# A nanobody against Group-specific protein, side chain by side chain

The starting design was a nanobody that sat against a mostly helical face of its target, Group-specific protein. All the structures and binding effects described here were inferred by computation, and none was observed in an experiment.

Target sequence: MIPAQVQVSIDEKAVQKFIEGELEKQINQQLLLVDINKLSELTCMSVRYLEEEILRDPRIRVHERKKNRKRWWLAQPTFKAIEEIVSEW

Starting nanobody: QVQLQESGGGLVQPGGSLRLSCAASGSLANASSTGWYRQVPGKERELVATISKRGSTNFADSARGRFTISRGNAKNTVYLQMNNLKPEDTAVYYCWSYYRGRGYSTTWGQGTQVTVSS

Structure prediction before any mutation:
């Protein structure tokens, strides 16, 4: 039996999704501050889950900043701390 | 329940150093993180430093670059090395441990006084 011809095809939609993912990653790495809604968006966690399970952790609280009754977190160290918390699951 | 006891506080001159110790009555191996708060009477507590189960550390801006946190070999002791101390570092220092899970929990020590003055 003759070996089947190997044909490599590029899934253009898969390539586009990869490029879009890399661009979004670059934009998010430039963030200085995040609020609860941005954290919910970036983590795919609900605001309630974040409040109850993530934001109470002192590793996150050390990065919290308050201004005019609104809560913010330093973006990059908070992302790193969340990664650590999730890695312990 | 694990109990925590701080030690190593005292009076020191500006620019000096102190090493605080936190001794646990049992293992801290199951704590998600441990660390230190400080409180000046009449003010809110300030989270100073954390160390995770895997040894990763975080610091408040006021402590970064001057303080380090480490864990003892037996994992029932945590240390806070404080260098280049300033009068604004004067406070009662409390160690704590944080356990994630059902309802989360934080356990606090009794506190040790640090006073920085000439």

Residues are numbered sequentially along each chain, with no antibody scheme. The binder's CDR3 loop laid Trp96 and Tyr98 against the target's Pro58, while its Arg100 formed salt bridges with the target's Asp57 and Glu88. In CDR2, Thr50 rested on the target's Pro58 and Arg59, and Ser56 hydrogen-bonded to the target's Glu84. The framework took part too, with Leu47 against the target's Arg61 and Val62, and Asp61 paired with the target's Arg65.

Each trial made one or two replacements in the binder, starting from the best design so far, the current lead.

## CDR2 and its neighbors

The first trial was Arg54Asn, and the predicted verdict was an equivalent binder. Arg54 had only grazed the target's Ser87, and asparagine only grazed the target's Glu84, so little seemed to be at stake in this pose. The starting design remained the current lead.

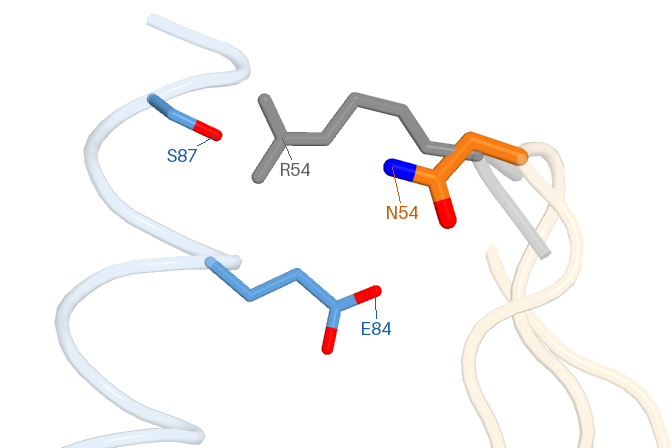
Arg54Asn beside the target's Glu84 and Ser87, with the old side chain in gray, the new one in orange and target residues in blue. Each close-up shows one of several predicted models, with close polar atoms joined by dashes; the text follows the consensus of the predictions, so the two can differ.

After Ser32Arg and Asn58Tyr, predicted binding was weaker. Ser32 had lightly touched the target's Glu88, and Asn58 the target's Arg59, Val62 and His63. The variant could not be placed reliably on the target. Both new side chains were larger, so crowding is plausible, but neither could be blamed individually. The pair was dropped.

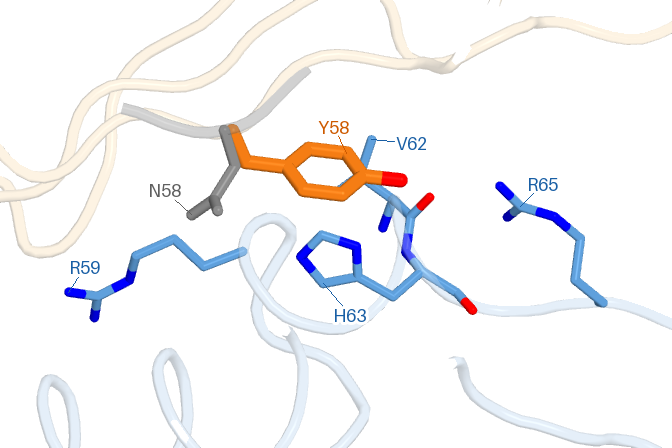
Asn58Tyr near the target's Arg59, Val62, His63 and Arg65, with the variant laid onto the earlier pose.

Once Thr34Asp and Asn58Gly were made, the binder was expected to grip more tightly than the current lead. Position 34 had no lasting contact before or after, and Gly58 just brushed the target's Val62 and His63. Elsewhere, the binder's Thr50 gained packing on the target's Val62. The binder's Arg100 no longer sat close to the target's Arg59, although its Arg64 came near another like charge, the target's Arg65. Trimming position 58 may have let CDR2 settle, but the credit belongs to the pair, and both were carried forward.

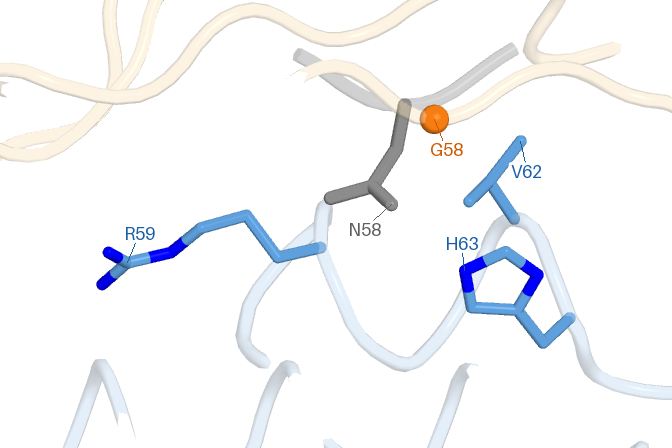
Asn58Gly beside the target's Arg59, Val62 and His63.

By the model's reckoning, Phe59Gly made a weaker binder. The ring's faint contact with the target's Val62 disappeared, and the binder's Thr50 came off the target's Pro58. Since the ring had touched so little, its job may have been to support CDR2, which flexible glycine would do poorly. Phe59 stayed.

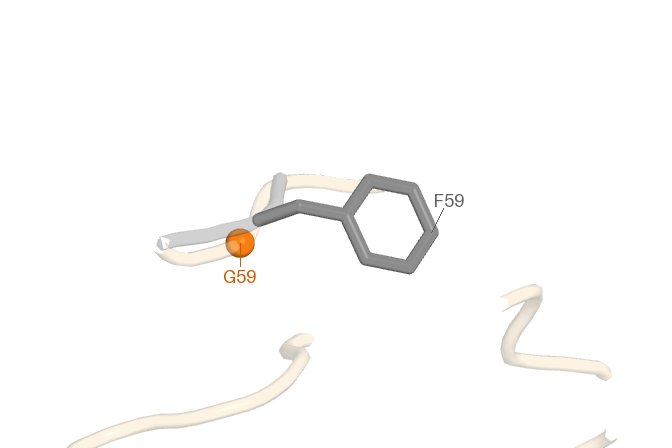
Phe59Gly, with the old binder laid onto the new pose and no target residue near enough to draw.

## CDR3 and the CDR2 flank

The variant with Trp96Phe and Tyr104Lys was predicted to bind better. Phe96 sat on the target's Pro58, as tryptophan had. In the current lead, Tyr104 had touched that proline and hydrogen-bonded to the target's Arg61; lysine instead lay along the target's Glu53 and Arg56, forming a salt bridge with Glu53. The binder's Arg100 also paired with the target's Glu88, while returning close to the target's Arg59. The new lysine salt bridge is an appealing explanation, but neither replacement was tested alone. Both joined the current lead.

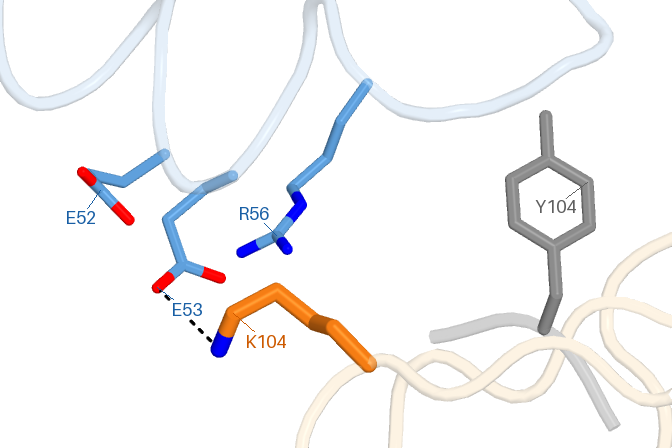
Tyr104Lys near the target's Glu52, Glu53 and Arg56, with the old binder laid onto the new pose.

With Arg54Asn and Gly58Gln in place, modelled binding was far weaker. By now Arg54 lay against the target's Glu84 and hydrogen-bonded to its Ser87, and asparagine kept only a glancing touch on Glu84. Gln58 added packing on the target's Arg59 and a hydrogen bond to its His63, but these did not rescue the design. Arg54 may have mattered more than in the first trial, or position 58 may have been better left small. Neither replacement was kept.

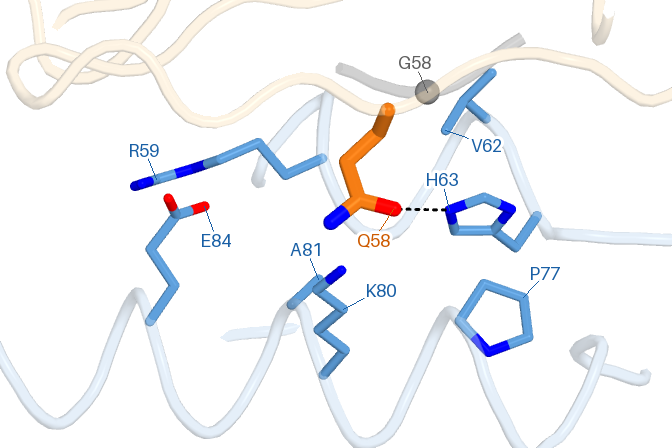
Gly58Gln among target residues including Arg59, Val62, His63 and Glu84.

Next came Thr50Ile, for which the computed verdict was an equivalent binder. Isoleucine kept threonine's contacts with the target's Pro58 and Val62 and also reached its Arg59. The binder's Tyr37 gained a hydrogen bond to the target's Arg61, but the binder's Arg100 lost its salt bridge and its Lys104 lost packing. Gains and losses may have cancelled, and Thr50 remained.

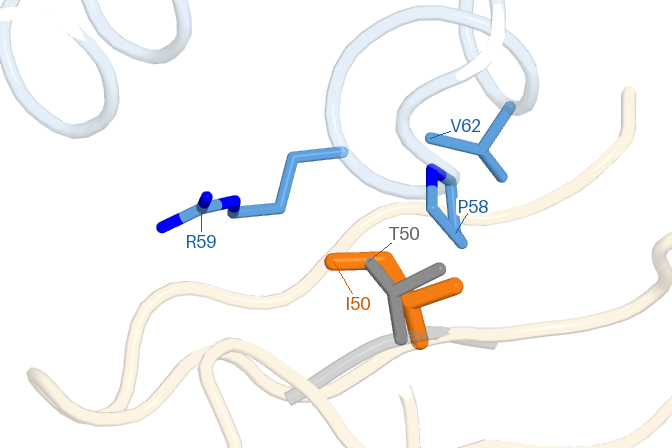
Thr50Ile against the target's Pro58, Arg59 and Val62.

Binding after Ser52Ala and Tyr98His was predicted to be weaker. Alanine touched the target's Arg59 but, lacking a hydroxyl, gave up serine's hydrogen bond to the target's Glu84. Tyr98 had covered the target's Arg56, Asp57 and Pro58, whereas the smaller histidine reached only Pro58. Either loss could have contributed, and the current lead was unchanged.

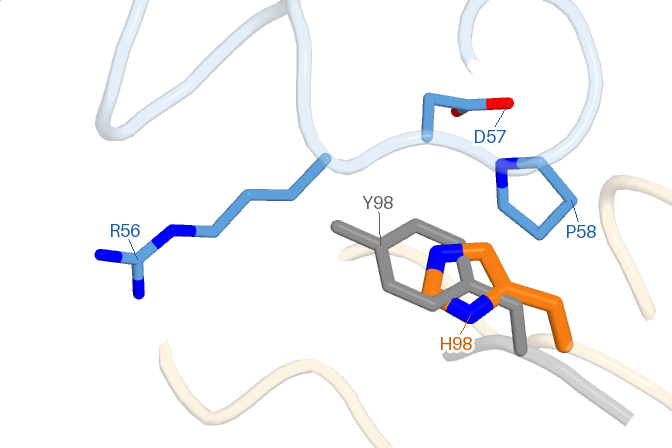
Tyr98His beside the target's Arg56, Asp57 and Pro58.

Once Arg54Lys was made, the binder was expected to hold on about as tightly as the current lead. Lysine preserved the hydrogen bond to the target's Ser87, though not the packing on its Glu84, and the binder's Arg100 lost its salt bridge. Another long, positive side chain apparently served adequately here. With no gain, Arg54 stayed.

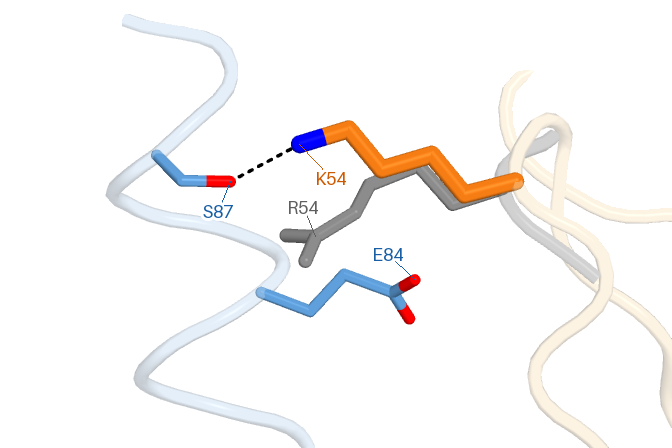
Arg54Lys near the target's Glu84 and Ser87.

## The target's C-terminal end and Arg59

By the model's reckoning, Arg100Tyr gave a stronger binder. Arginine had touched the target's Ile85 and paired with its Glu88, but sat close to its positively charged Arg59. Tyrosine lay against the target's Ile85, Glu88 and Trp89 and hydrogen-bonded to Trp89. The binder's Ser32 and Tyr37 also gained hydrogen bonds, to the target's Glu88 and Arg61 respectively. A neutral ring probably suited this partly hydrophobic patch of mixed charges, adding packing while removing repulsion. Tyr100 entered the current lead.

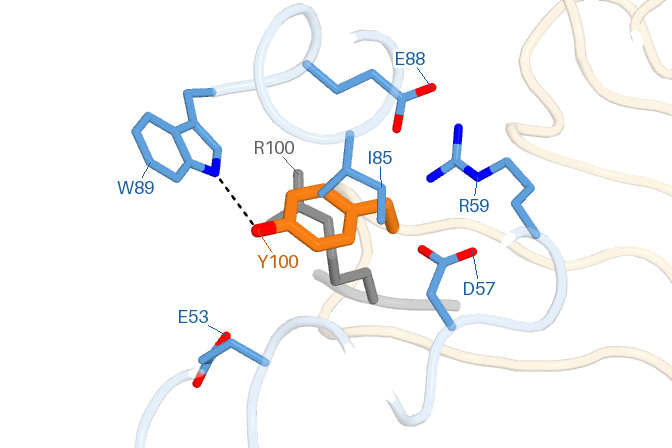
Arg100Tyr among target residues including Arg59, Ile85, Glu88 and Trp89.

The Ser33Gly variant was predicted to bind worse. Serine had rested on the target's Arg59, while glycine made no lasting contact, and the binder's Tyr100 lost its hold on the target's Trp89. Even a small side chain here may have helped seat the neighboring CDR3. Glycine was not adopted.

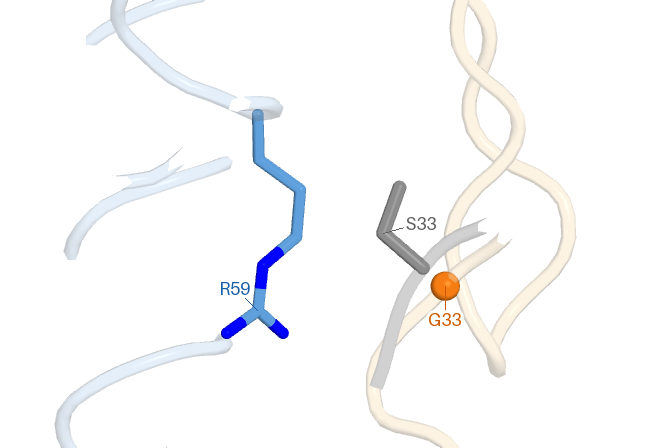
Ser33Gly beside the target's Arg59.

With Lys53Arg in place, computed binding was about the same as for the current lead. Both side chains merely skimmed the target's Glu88, so exchanging one positive group for another probably changed little. Lys53 was retained.

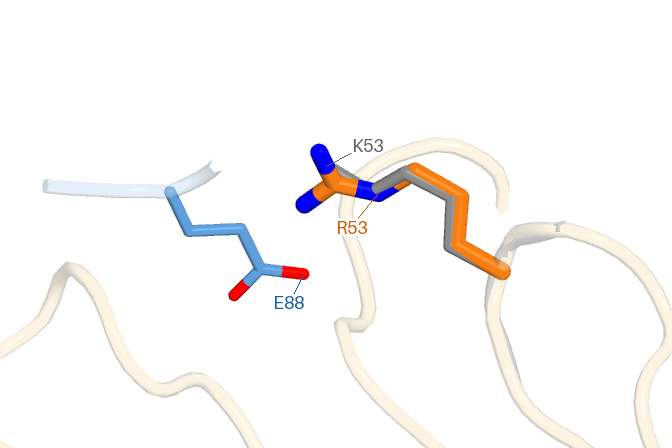
Lys53Arg near the target's Glu88.

## Around the target's Asp57, Pro58 and Arg59

The following trial combined Phe96Trp and Tyr98Phe, and the predicted verdict was an impaired binder. Both positions still touched the target's Pro58, and position 98 still touched its Asp57. The differences lay elsewhere: the binder's Tyr100 gained a hydrogen bond to the target's Asp57, while its Ser32 and the backbone of its Phe59 lost theirs to the target's Glu88 and Arg65. The local contacts did not explain the result or single out either replacement. Both were discarded.

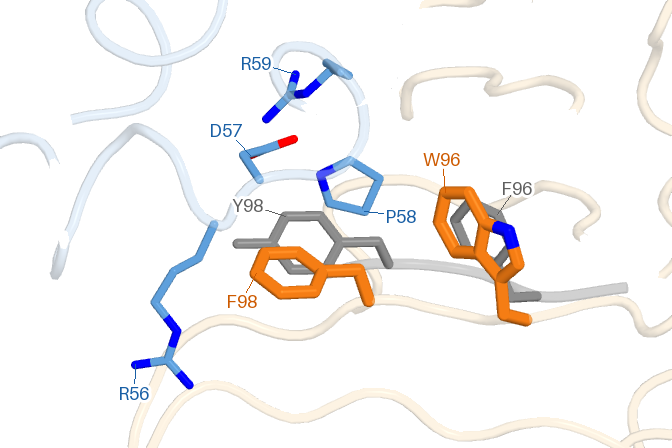
Phe96Trp and Tyr98Phe beside the target's Arg56, Asp57, Pro58 and Arg59.

Binding after Ser33Ala was computed to be stronger. Alanine rested on the target's Arg59 just as serine had, and the binder's Tyr98 gained a hydrogen bond to the target's Asp57. Together with the glycine result, this suggests that position 33 benefited from a side-chain carbon against the arginine but did better without the hydroxyl. Ala33 became part of the current lead.

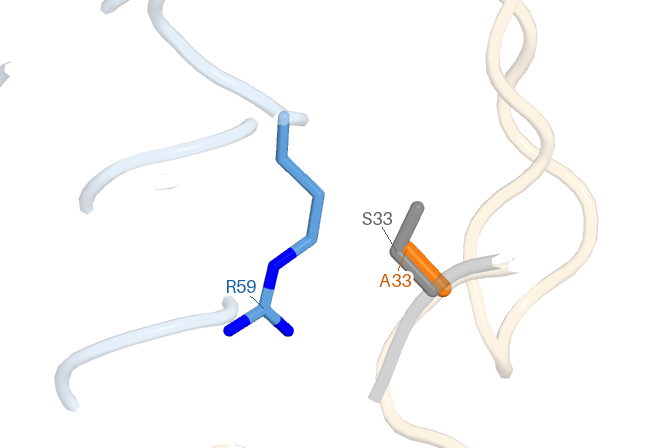
Ser33Ala against the target's Arg59.

Once Arg102Lys was made, the binder was expected to grip about as tightly as before. Neither residue made a lasting contact with the target and the charge was unchanged, so there was probably little to gain or lose. Arg102 stayed.

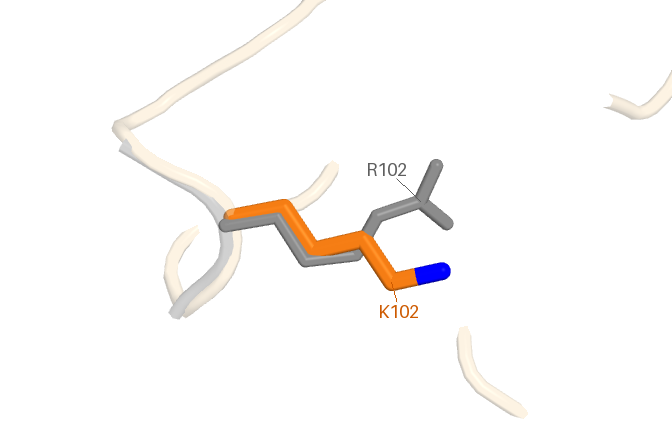
Arg102Lys, with no target residue near enough to draw.

By the model's reckoning, Tyr98Arg made a far weaker binder. Tyrosine had covered the target's Asp57 and Pro58 and hydrogen-bonded to Asp57. Arginine might have paired with that aspartate, yet it kept only the proline contact. The binder's Ala33 and Ser52 also came off the target's Arg59, and its Ser32 lost the bond to the target's Glu88. A flexible, charged chain was evidently a poor substitute for the phenol ring, and Tyr98 remained.

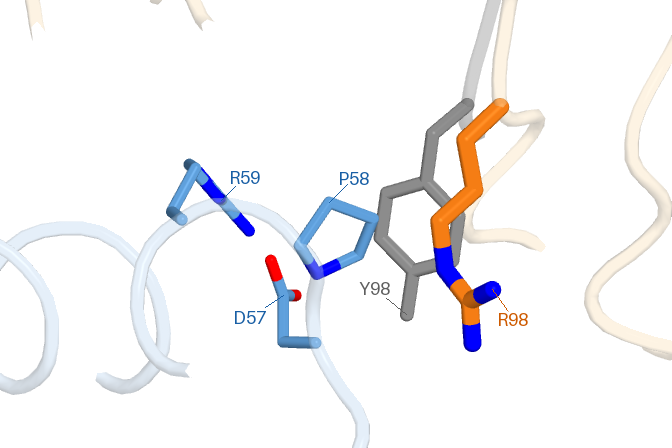
Tyr98Arg near the target's Asp57, Pro58 and Arg59.

The Ser52Arg variant was predicted to bind far worse. Serine had fitted against the target's Arg59 while hydrogen-bonding to its Glu84. With arginine, no dependable pose emerged, so its contacts are unknown. A long, positive side chain may have been too bulky here and too near the target's arginine. Ser52 was kept.

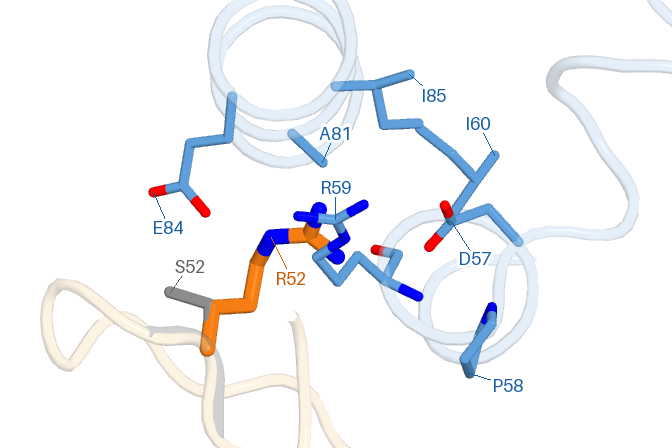
Ser52Arg among target residues including Arg59, Glu84 and Ile85, with the variant laid onto the earlier pose.

## The whole interface

The best design overall was the one produced by Ser33Ala, which also carried Thr34Asp, Asn58Gly, Trp96Phe, Arg100Tyr and Tyr104Lys. It was predicted to bind far better than the starting design, and its interface was modelled with confidence.

Final nanobody: QVQLQESGGGLVQPGGSLRLSCAASGSLANASADGWYRQVPGKERELVATISKRGSTGFADSARGRFTISRGNAKNTVYLQMNNLKPEDTAVYYCFSYYYGRGKSTTWGQGTQVTVSS

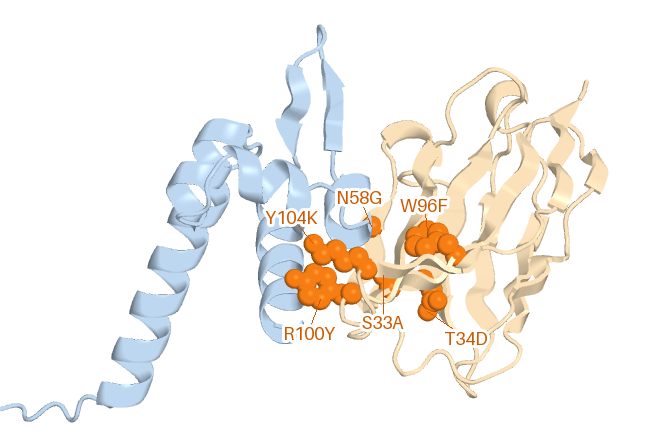
The final complex, with the target in pale blue, the binder in pale orange and side chains that differ from the start as orange spheres.

## What this surface wants from a binder

The predictions favor covering the target's Pro58 and Val62 with uncharged side chains, here the binder's Leu47, Thr50, Phe96 and Tyr98. Tyrosine suited position 98, where it could also hydrogen-bond to the target's Asp57. It suited position 100 too, against the target's Ile85, Glu88 and Trp89. Beside the target's Arg59, the predictions favor small residues: alanine at binder position 33, and serine at 52 with its hydroxyl bonded to the target's Glu84.

Around that center, the preferred design paired its Lys104 with the target's Glu53 and its Asp61 with the target's Arg65, and reached the target's Ser87 with a long, positive side chain at 54. Asp34, Gly58, Phe96 and Lys104 arrived in pairs, so their individual worth remains uncertain.

The predictions argue against arginine at binder positions 52, 98 and 100, near the target's Arg59, even with acidic partners close by. They also disfavor glycine at 33 and 59 and, more tentatively, large side chains at 58. Conservative swaps at 53 and 102, which had little or no contact with the target, offered no predicted gain.